# A nanobody against a YafQ family toxin

The target was a YafQ family toxin from a type II toxin-antitoxin system of Acetomicrobium. All structures and binding effects here were predicted by a model, and experiments might show otherwise.

Target sequence: MLDIRYSSQFKKDIRRLKRQGKDLEKLREAILLLAEGVALPAHYLDHSLRGQWNKYREIHIENDWILIYRKTEKELSFSFNRFTFRTF

Starting nanobody, numbered sequentially along the chain: QVQLVESGGGLVQPGGSLRLSCAASGFSISISTMGWYRQAPGKQRELVARFDFIDDADYADSVKGRFTISGDNAKNTVYLQMNSLKPEDTAVYYCNAIRLVSGSSGEKESYWGQGTQVTVSS

Computed backbone of the complex, before any changes:
């Protein structure tokens, strides 16, 4: 099992998502699957980011809820969550 | 193989402090619900403190302000800092972990340590 690390921004995102009423058990399930190193179900749409962010990957927890992560041989790091259709 | 090993119990005078440790192996505490429970003689096991990365720490009313649960993800270890101890805190303290079952849709399993004795007396 990979060593899981959460950035300070990711922890802020968790608090925000909780206040918004998001089902954070979906996030726990996705993180567990990533940490186990098994192939993700196709509905997560797991893929690399482009350009300067190509060391990062994204998955869709929900249609408008994106988890950004980076994975090495021994470590799984979570930097932030992104929403494709959100306005602030 | 999942294992939880508690340590740090002992005999302490009223008003004293102890720090319990729970070393976890075979899973990551960073994605699990971790907690401390206690059982006094003749009583049912009761929640003392619980947390994970989703939920803030939750405490039994009887220990709020005196006990603090925390984790060290790098050491895969959970702690219970116990201050202002009272004779009523005398119990066996158990570490608990609730984790998702690998390869299931939302199923969780609960694991327990063997416990550590805390005795608060004059």
């Amino acid at each position: 099992m990979l060593d899981i690390r959460y950035s300070s921004q990711f922890k802020k995102d968790i608090r925000r998502l909780k206040r918004q009423g998001k089902d954070l058990e979906k996030l726990r399930e996705a993180i567990l699957l990533l940490a186990e190193g098994v192939a993700l179900p196709a509905h997560y749409l797991d893929h690399s980011l482009r350009g300067q962010w190509n060391k990062y990957r994204e998955i869709h927890i929900e249609n408008d809820w994106i988890l950004i992560y980076r994975k090495t041989e021994k470590e799984l790091s979570f930097s932030f969550n992104r929403f494709t259709f959100r306005t602030f | 193989q999942v294992q939880l090993v508690e340590s740090g119990g002992g005999l302490v005078q009223p008003g004293g402090s102890l720090r319990l440790s729970c070393a976890a192996s075979g899973f990551s505490i960073s994605i699990s619900t971790m907690g401390w429970y206690r059982q006094a003689p003749g009583k049912q096991r009761e929640l003392v403190a619980r947390f994970d990365f989703i939920d803030d720490a939750d405490y039994a009313d009887s220990v709020k302000g005196r006990f603090t649960i925390s984790g060290d993800n790098a050491k895969n270890t959970v702690y219970l800092q116990m201050n202002s101890l009272k004779p009523e805190d005398t119990a066996v303290y158990y570490c608990n972990a609730i984790r998702l079952v690998s390869g299931s849709s939302g199923e969780k399993e609960s694991y327990w340590g063997q416990g550590t004795q805390v005795t608060v007396s004059s």

The starting design lay across a largely helical surface. In its CDR1, S30 and I31 made backbone hydrogen bonds to target Y6 and R28, respectively. In CDR2, F53 nestled among target Y6, L27, R28 and I31, while D52 and D55 paired with target R28 and K18. CDR3 set L100 against target R28, E29 and L32, with S102 reaching target E36 and K108 reaching target E25. This design was the first baseline.

## 1. F53S and S104D

Predicted binding was sharply reduced by F53S with S104D, and no reliable pose emerged. Serine could hardly fill the space the aromatic ring had occupied, while aspartate put a negative charge where S104 had grazed target E29. Either could have hurt.

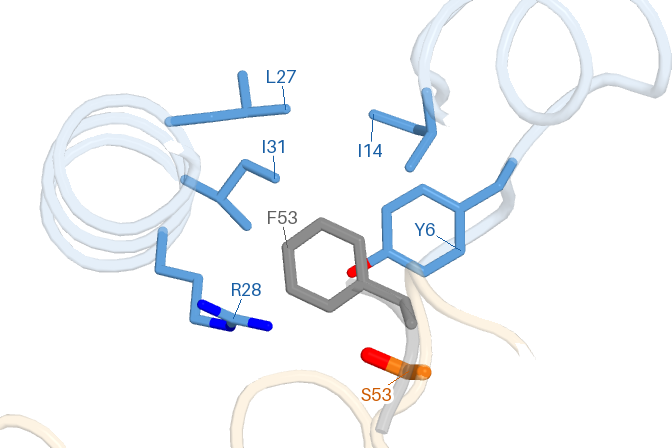
F53S near target Y6, L27, R28 and I31, with the old side chain gray, the new one orange and target residues blue. Here and below, any dashes link polar atoms that lie close in one sampled model; the discussion ignores those that don't recur across predictions.

## 2. I54Q and L100I

I54Q and L100I made a far poorer predicted binder, with no dependable placement. Glutamine made a site facing target L24 and R28 polar, and isoleucine moved the side-chain branch beside target L32 closer to the backbone. Their effects could not be separated.

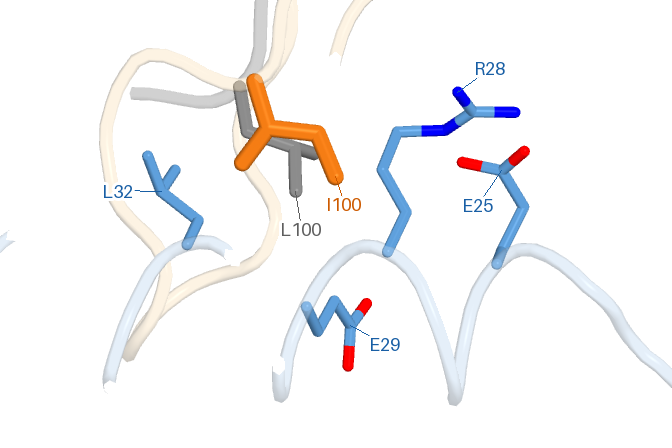
L100I beside target R28, E29 and L32.

## 3. S28M and F53L

The pairing of S28M and F53L was computed to be unfavorable. Methionine in CDR1 made fuller contact with target M1 and I4, but leucine met only target I14, abandoning the ring's partners. A greasy side chain alone apparently did not suffice at position 53.

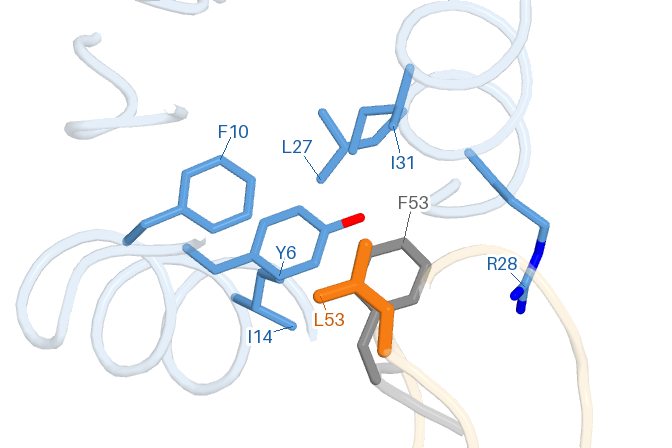
F53L among target Y6, I14, L27, R28 and I31.

## 4. D55I and L100F

D55I and L100F left predicted binding essentially unchanged, so the baseline stood. Isoleucine gave up the salt bridge to target K18, and phenylalanine retained target R28 and L32 but not E29. Binder K108 left both target E25 and the like-charged R28, while binder G103 gained a backbone hydrogen bond to target E29. Gains and losses may have canceled.

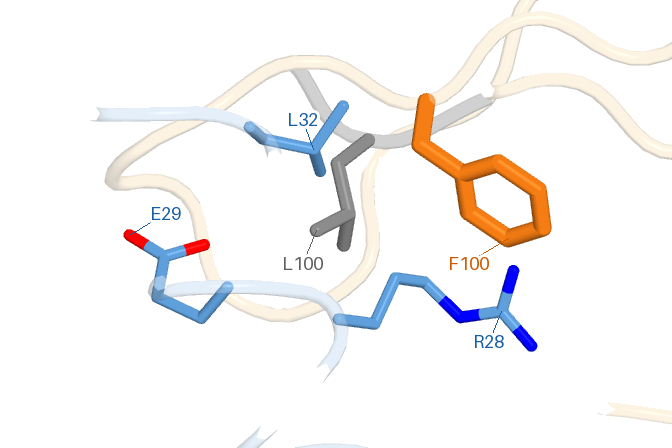
L100F with target R28, E29 and L32.

## 5. S30V and I31T

With S30V and I31T, predicted binding was weaker. Valine kept the backbone bond to target Y6 and added contact with I4 and Y6. The smaller, more polar threonine lost the backbone bond to target R28 and only skimmed the nonpolar patch around target I31, a plausible source of the decline.

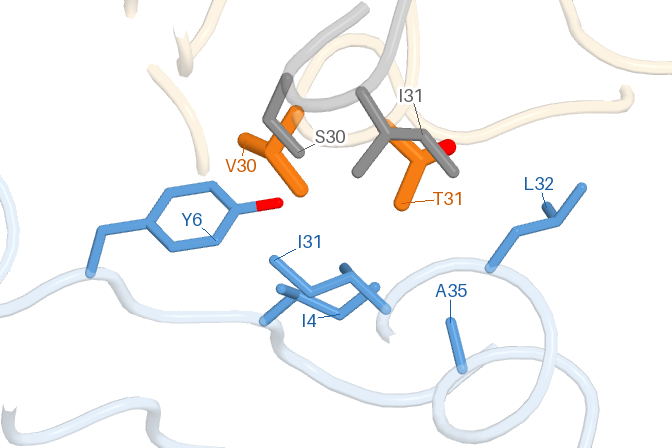
I31T and S30V near target I4, Y6, I31 and L32.

## 6. I54R and S105R

I54R and S105R were predicted to diminish binding greatly, leaving the pose uncertain. Binder I54 had sat between target K18 and R28, where another positive charge might be repelled. S105 in CDR3 had no lasting partner, so contacts offered no clue to its role.

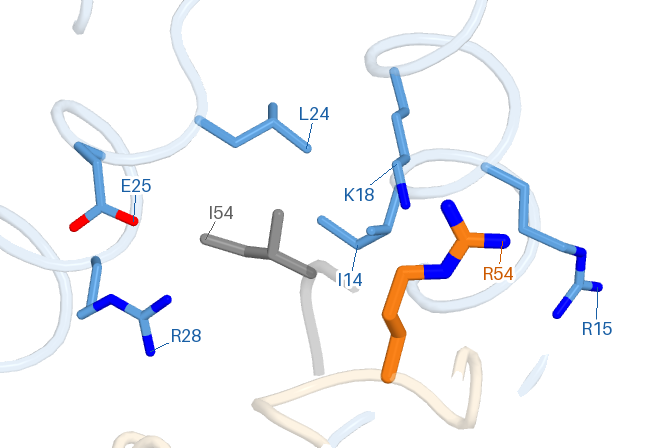
I54R laid onto the earlier design's pose, near target K18, L24 and R28.

## 7. S30Y and S102R

Combining S30Y with S102R reduced predicted binding. Tyrosine lay against target I4 and Y6, keeping the backbone bond, and binder N73 gained hydrogen bonds to target D3 and I4. However, arginine found no stable partner, forfeiting serine's bond to target E36, and binder I31 lost its bond to target R28. Those losses may have outweighed the gains.

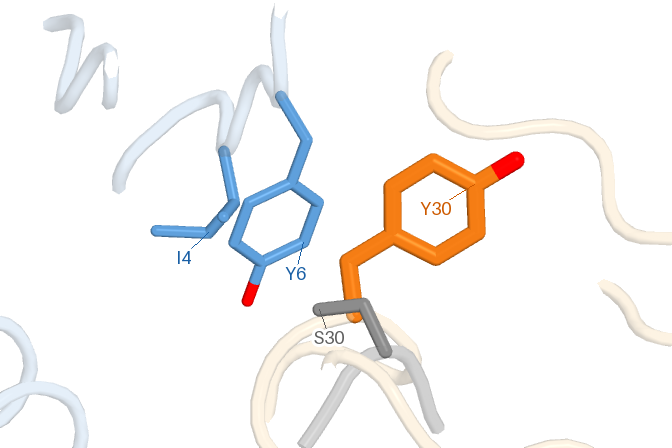
S30Y beside target I4 and Y6.

## 8. S30A and D55G

S30A with D55G had no appreciable effect on predicted binding and was not kept. Alanine touched target I4 and preserved the bond to Y6, which needed only backbone atoms. Glycine could not pair with target K18, but binder D52 switched to it from R28, perhaps compensating. Binder F53 and I54 shed some nonpolar contact.

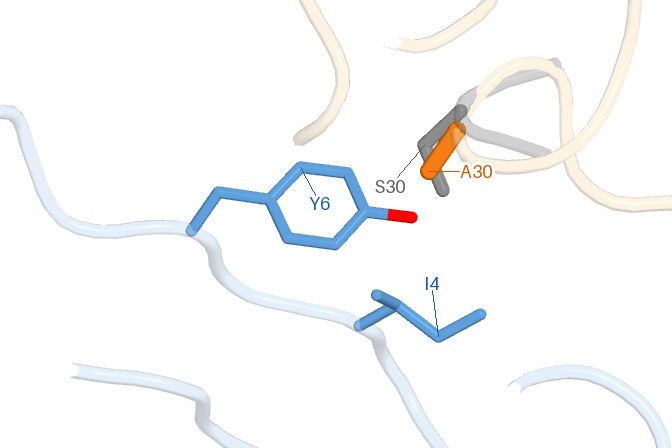
S30A next to target I4 and Y6.

## 9. S102G and K108N

S102G and K108N were computed to be highly unfavorable, and the model could not settle on a pose. Glycine removed the hydroxyl available to target E36, and asparagine removed the charge that paired with target E25. Together they may have left CDR3 poorly matched to these glutamates.

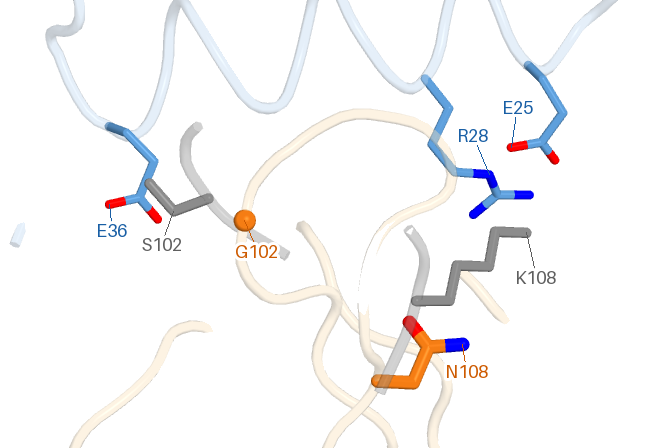
S102G and K108N with target E25, R28 and E36.

## 10. S28P and I31L

The S28P and I31L variant was a poorer predicted binder. Proline merely brushed target M1. Leucine contacted target I4, L32 and A35 but lost target I31 and the backbone bond to R28. Binder L100 and K108 also left target E29 and E25, suggesting a shifted fit that new CDR2 contacts did not offset.

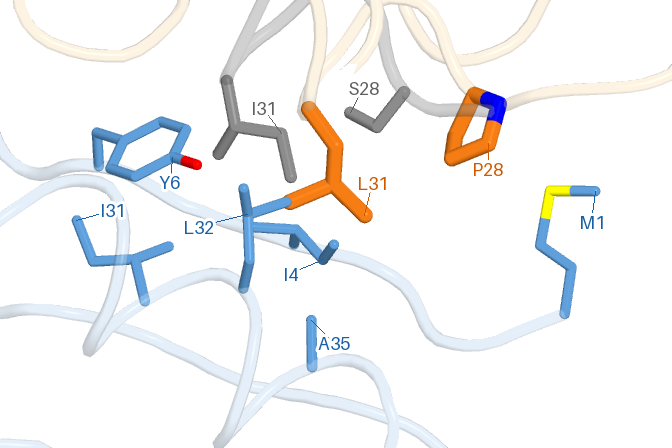
I31L and S28P near target M1, I4, I31, L32 and A35.

## 11. S32Q and I54Q

Predicted binding held about level with S32Q and I54Q, and neither was retained. Q32 in CDR1 lightly touched target R28 and L32. Q54 lost isoleucine's contacts, but binder D55 moved to target K11 and R15 as D56 took over K18. Glutamine at 54 was thus tolerable here, hinting that round 2's decline involved L100I or that particular pairing.

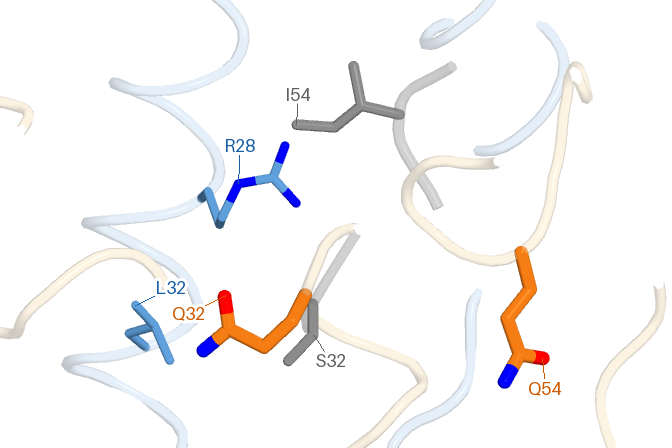
I54Q and S32Q with target R28 and L32, the old binder laid onto the new pose.

## 12. D52G and S105Q

D52G and S105Q weakened predicted binding and gave no trustworthy pose. Glycine removed the acid paired with target R28 and may have loosened CDR2. Since S105 had no persistent contact, D52G was the likelier cause, though this was not isolated.

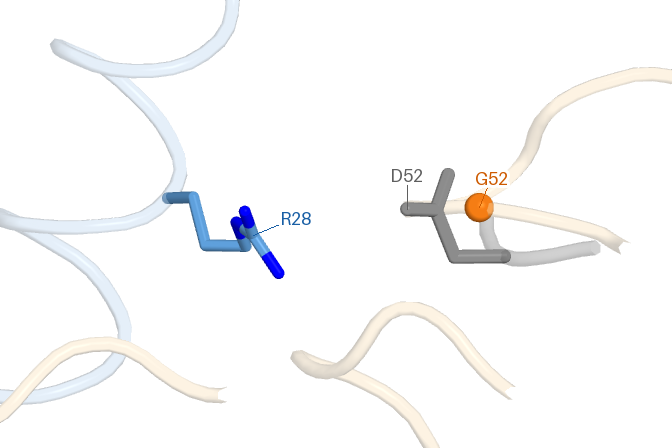
D52G beside target R28.

## 13. I54T and S102N

I54T and S102N improved predicted binding and became the baseline. Threonine kept contact with target L24 but lost K18 and R28, while asparagine traded the bond to target E36 for glancing contacts. Binder I31 shifted from target L32 toward R28. These contacts did not explain the improvement.

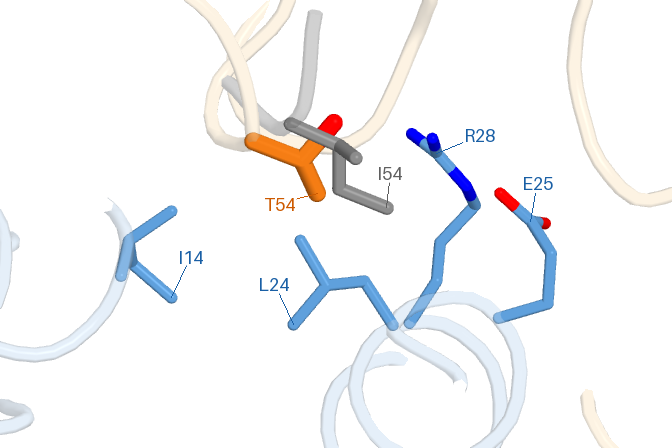
I54T near target I14, L24, E25 and R28.

## 14. S104L and G106R

Adding S104L and G106R was predicted to boost binding, and both were carried forward. In CDR3, leucine turned a faint touch on target L33 into nonpolar packing. Arginine, where glycine had offered no side chain, lay along target E25 and E29 and formed salt bridges with D23 and E29. Each matched its local chemistry, and either could have helped.

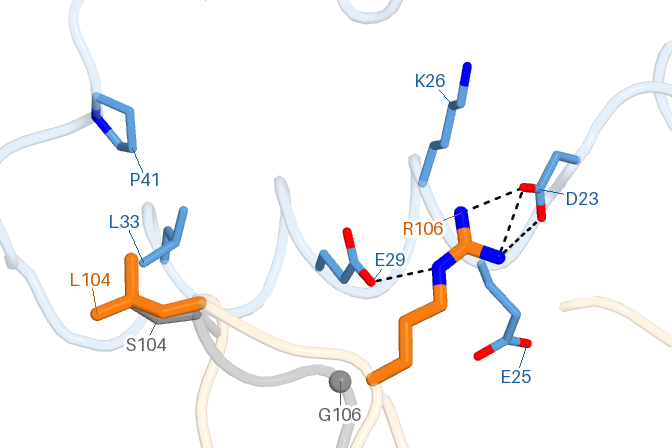
G106R and S104L with target D23, E25, E29 and L33.

## 15. T33D and F53W

T33D and F53W gave a better predicted binder, the next baseline. Aspartate in CDR1 paired with target R28, which binder D52 released. The larger tryptophan ring kept target Y6, R28 and I31 and also reached L24 and L27, plausibly filling the site more completely. Binder T54 moved from target L24 to I14 and K18, hydrogen bonding to the lysine, which binder D55 left.

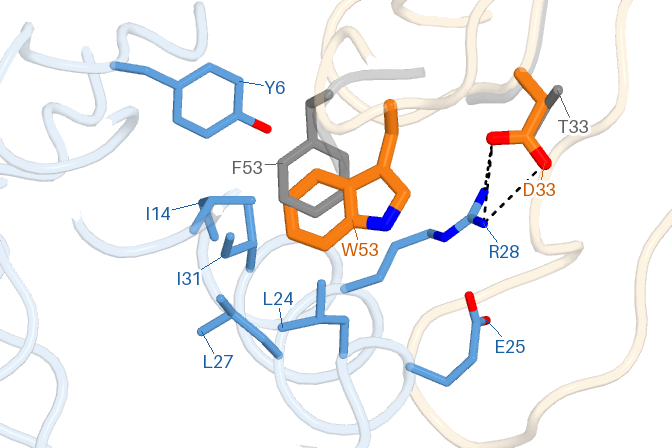
F53W and T33D among target Y6, L24, L27, R28 and I31.

## 16. L100W and R106Y

Predicted binding was much weaker with L100W and R106Y, so both were dropped. Tryptophan kept target R28 and L32 but lost E29. Neutral tyrosine still touched target E29 but surrendered arginine's salt bridges, and binder K108 and D55 lost theirs to target E25 and K11. Poorer charge pairing probably contributed, although tryptophan's bulk might also have mattered.

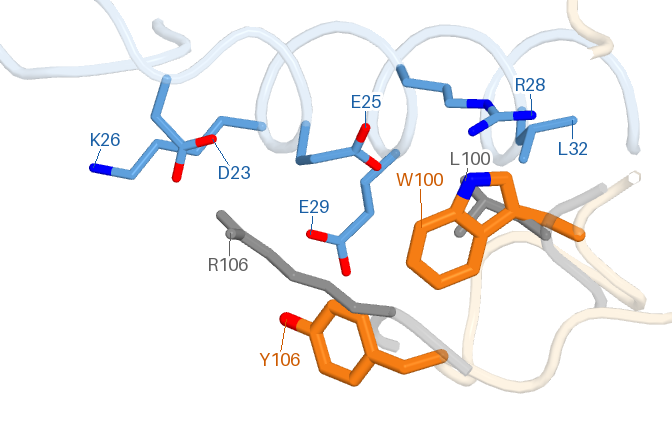
R106Y and L100W near target D23, E25, R28, E29 and L32.

## The final design and what the target favors

The best design came from round 15 and carried T33D, F53W, I54T, S102N, S104L and G106R. Its interface was modelled with confidence, and its predicted binding was far stronger than at the start.

Final sequence: QVQLVESGGGLVQPGGSLRLSCAASGFSISISDMGWYRQAPGKQRELVARFDWTDDADYADSVKGRFTISGDNAKNTVYLQMNSLKPEDTAVYYCNAIRLVNGLSREKESYWGQGTQVTVSS

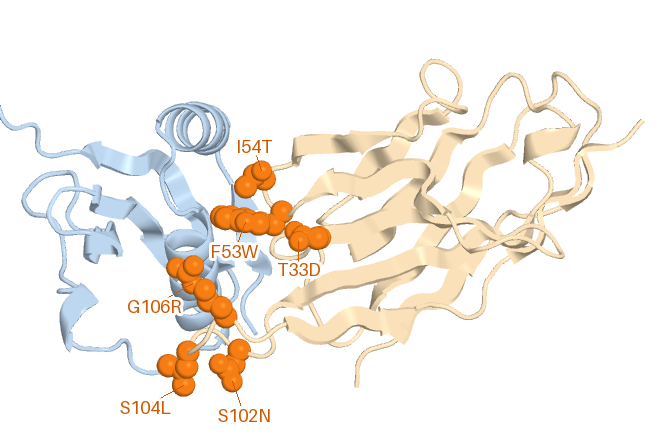
The final complex, with the target pale blue, the binder pale orange and side chains changed from the start as orange spheres.

Because mutations came in pairs, individual preferences remain inferences. The predictions favor a large aromatic at binder position 53, against target Y6, L24, L27, R28 and I31. Around it, they favor isoleucine at binder 31, threonine at 54, and leucines at 100 and 104 to cover target L32 and L33. Binder position 30 reached target Y6 through its backbone, and larger side chains there brought no evident benefit.

The predictions also favor matched charges: binder aspartates at 33, 55 and 56 facing target R28, K11 and K18, and binder R106 and K108 facing target D23, E25 and E29. They argue against shrinking binder residue 53, replacing its I31, placing a positive charge at 54, or stripping the positive charges from CDR3.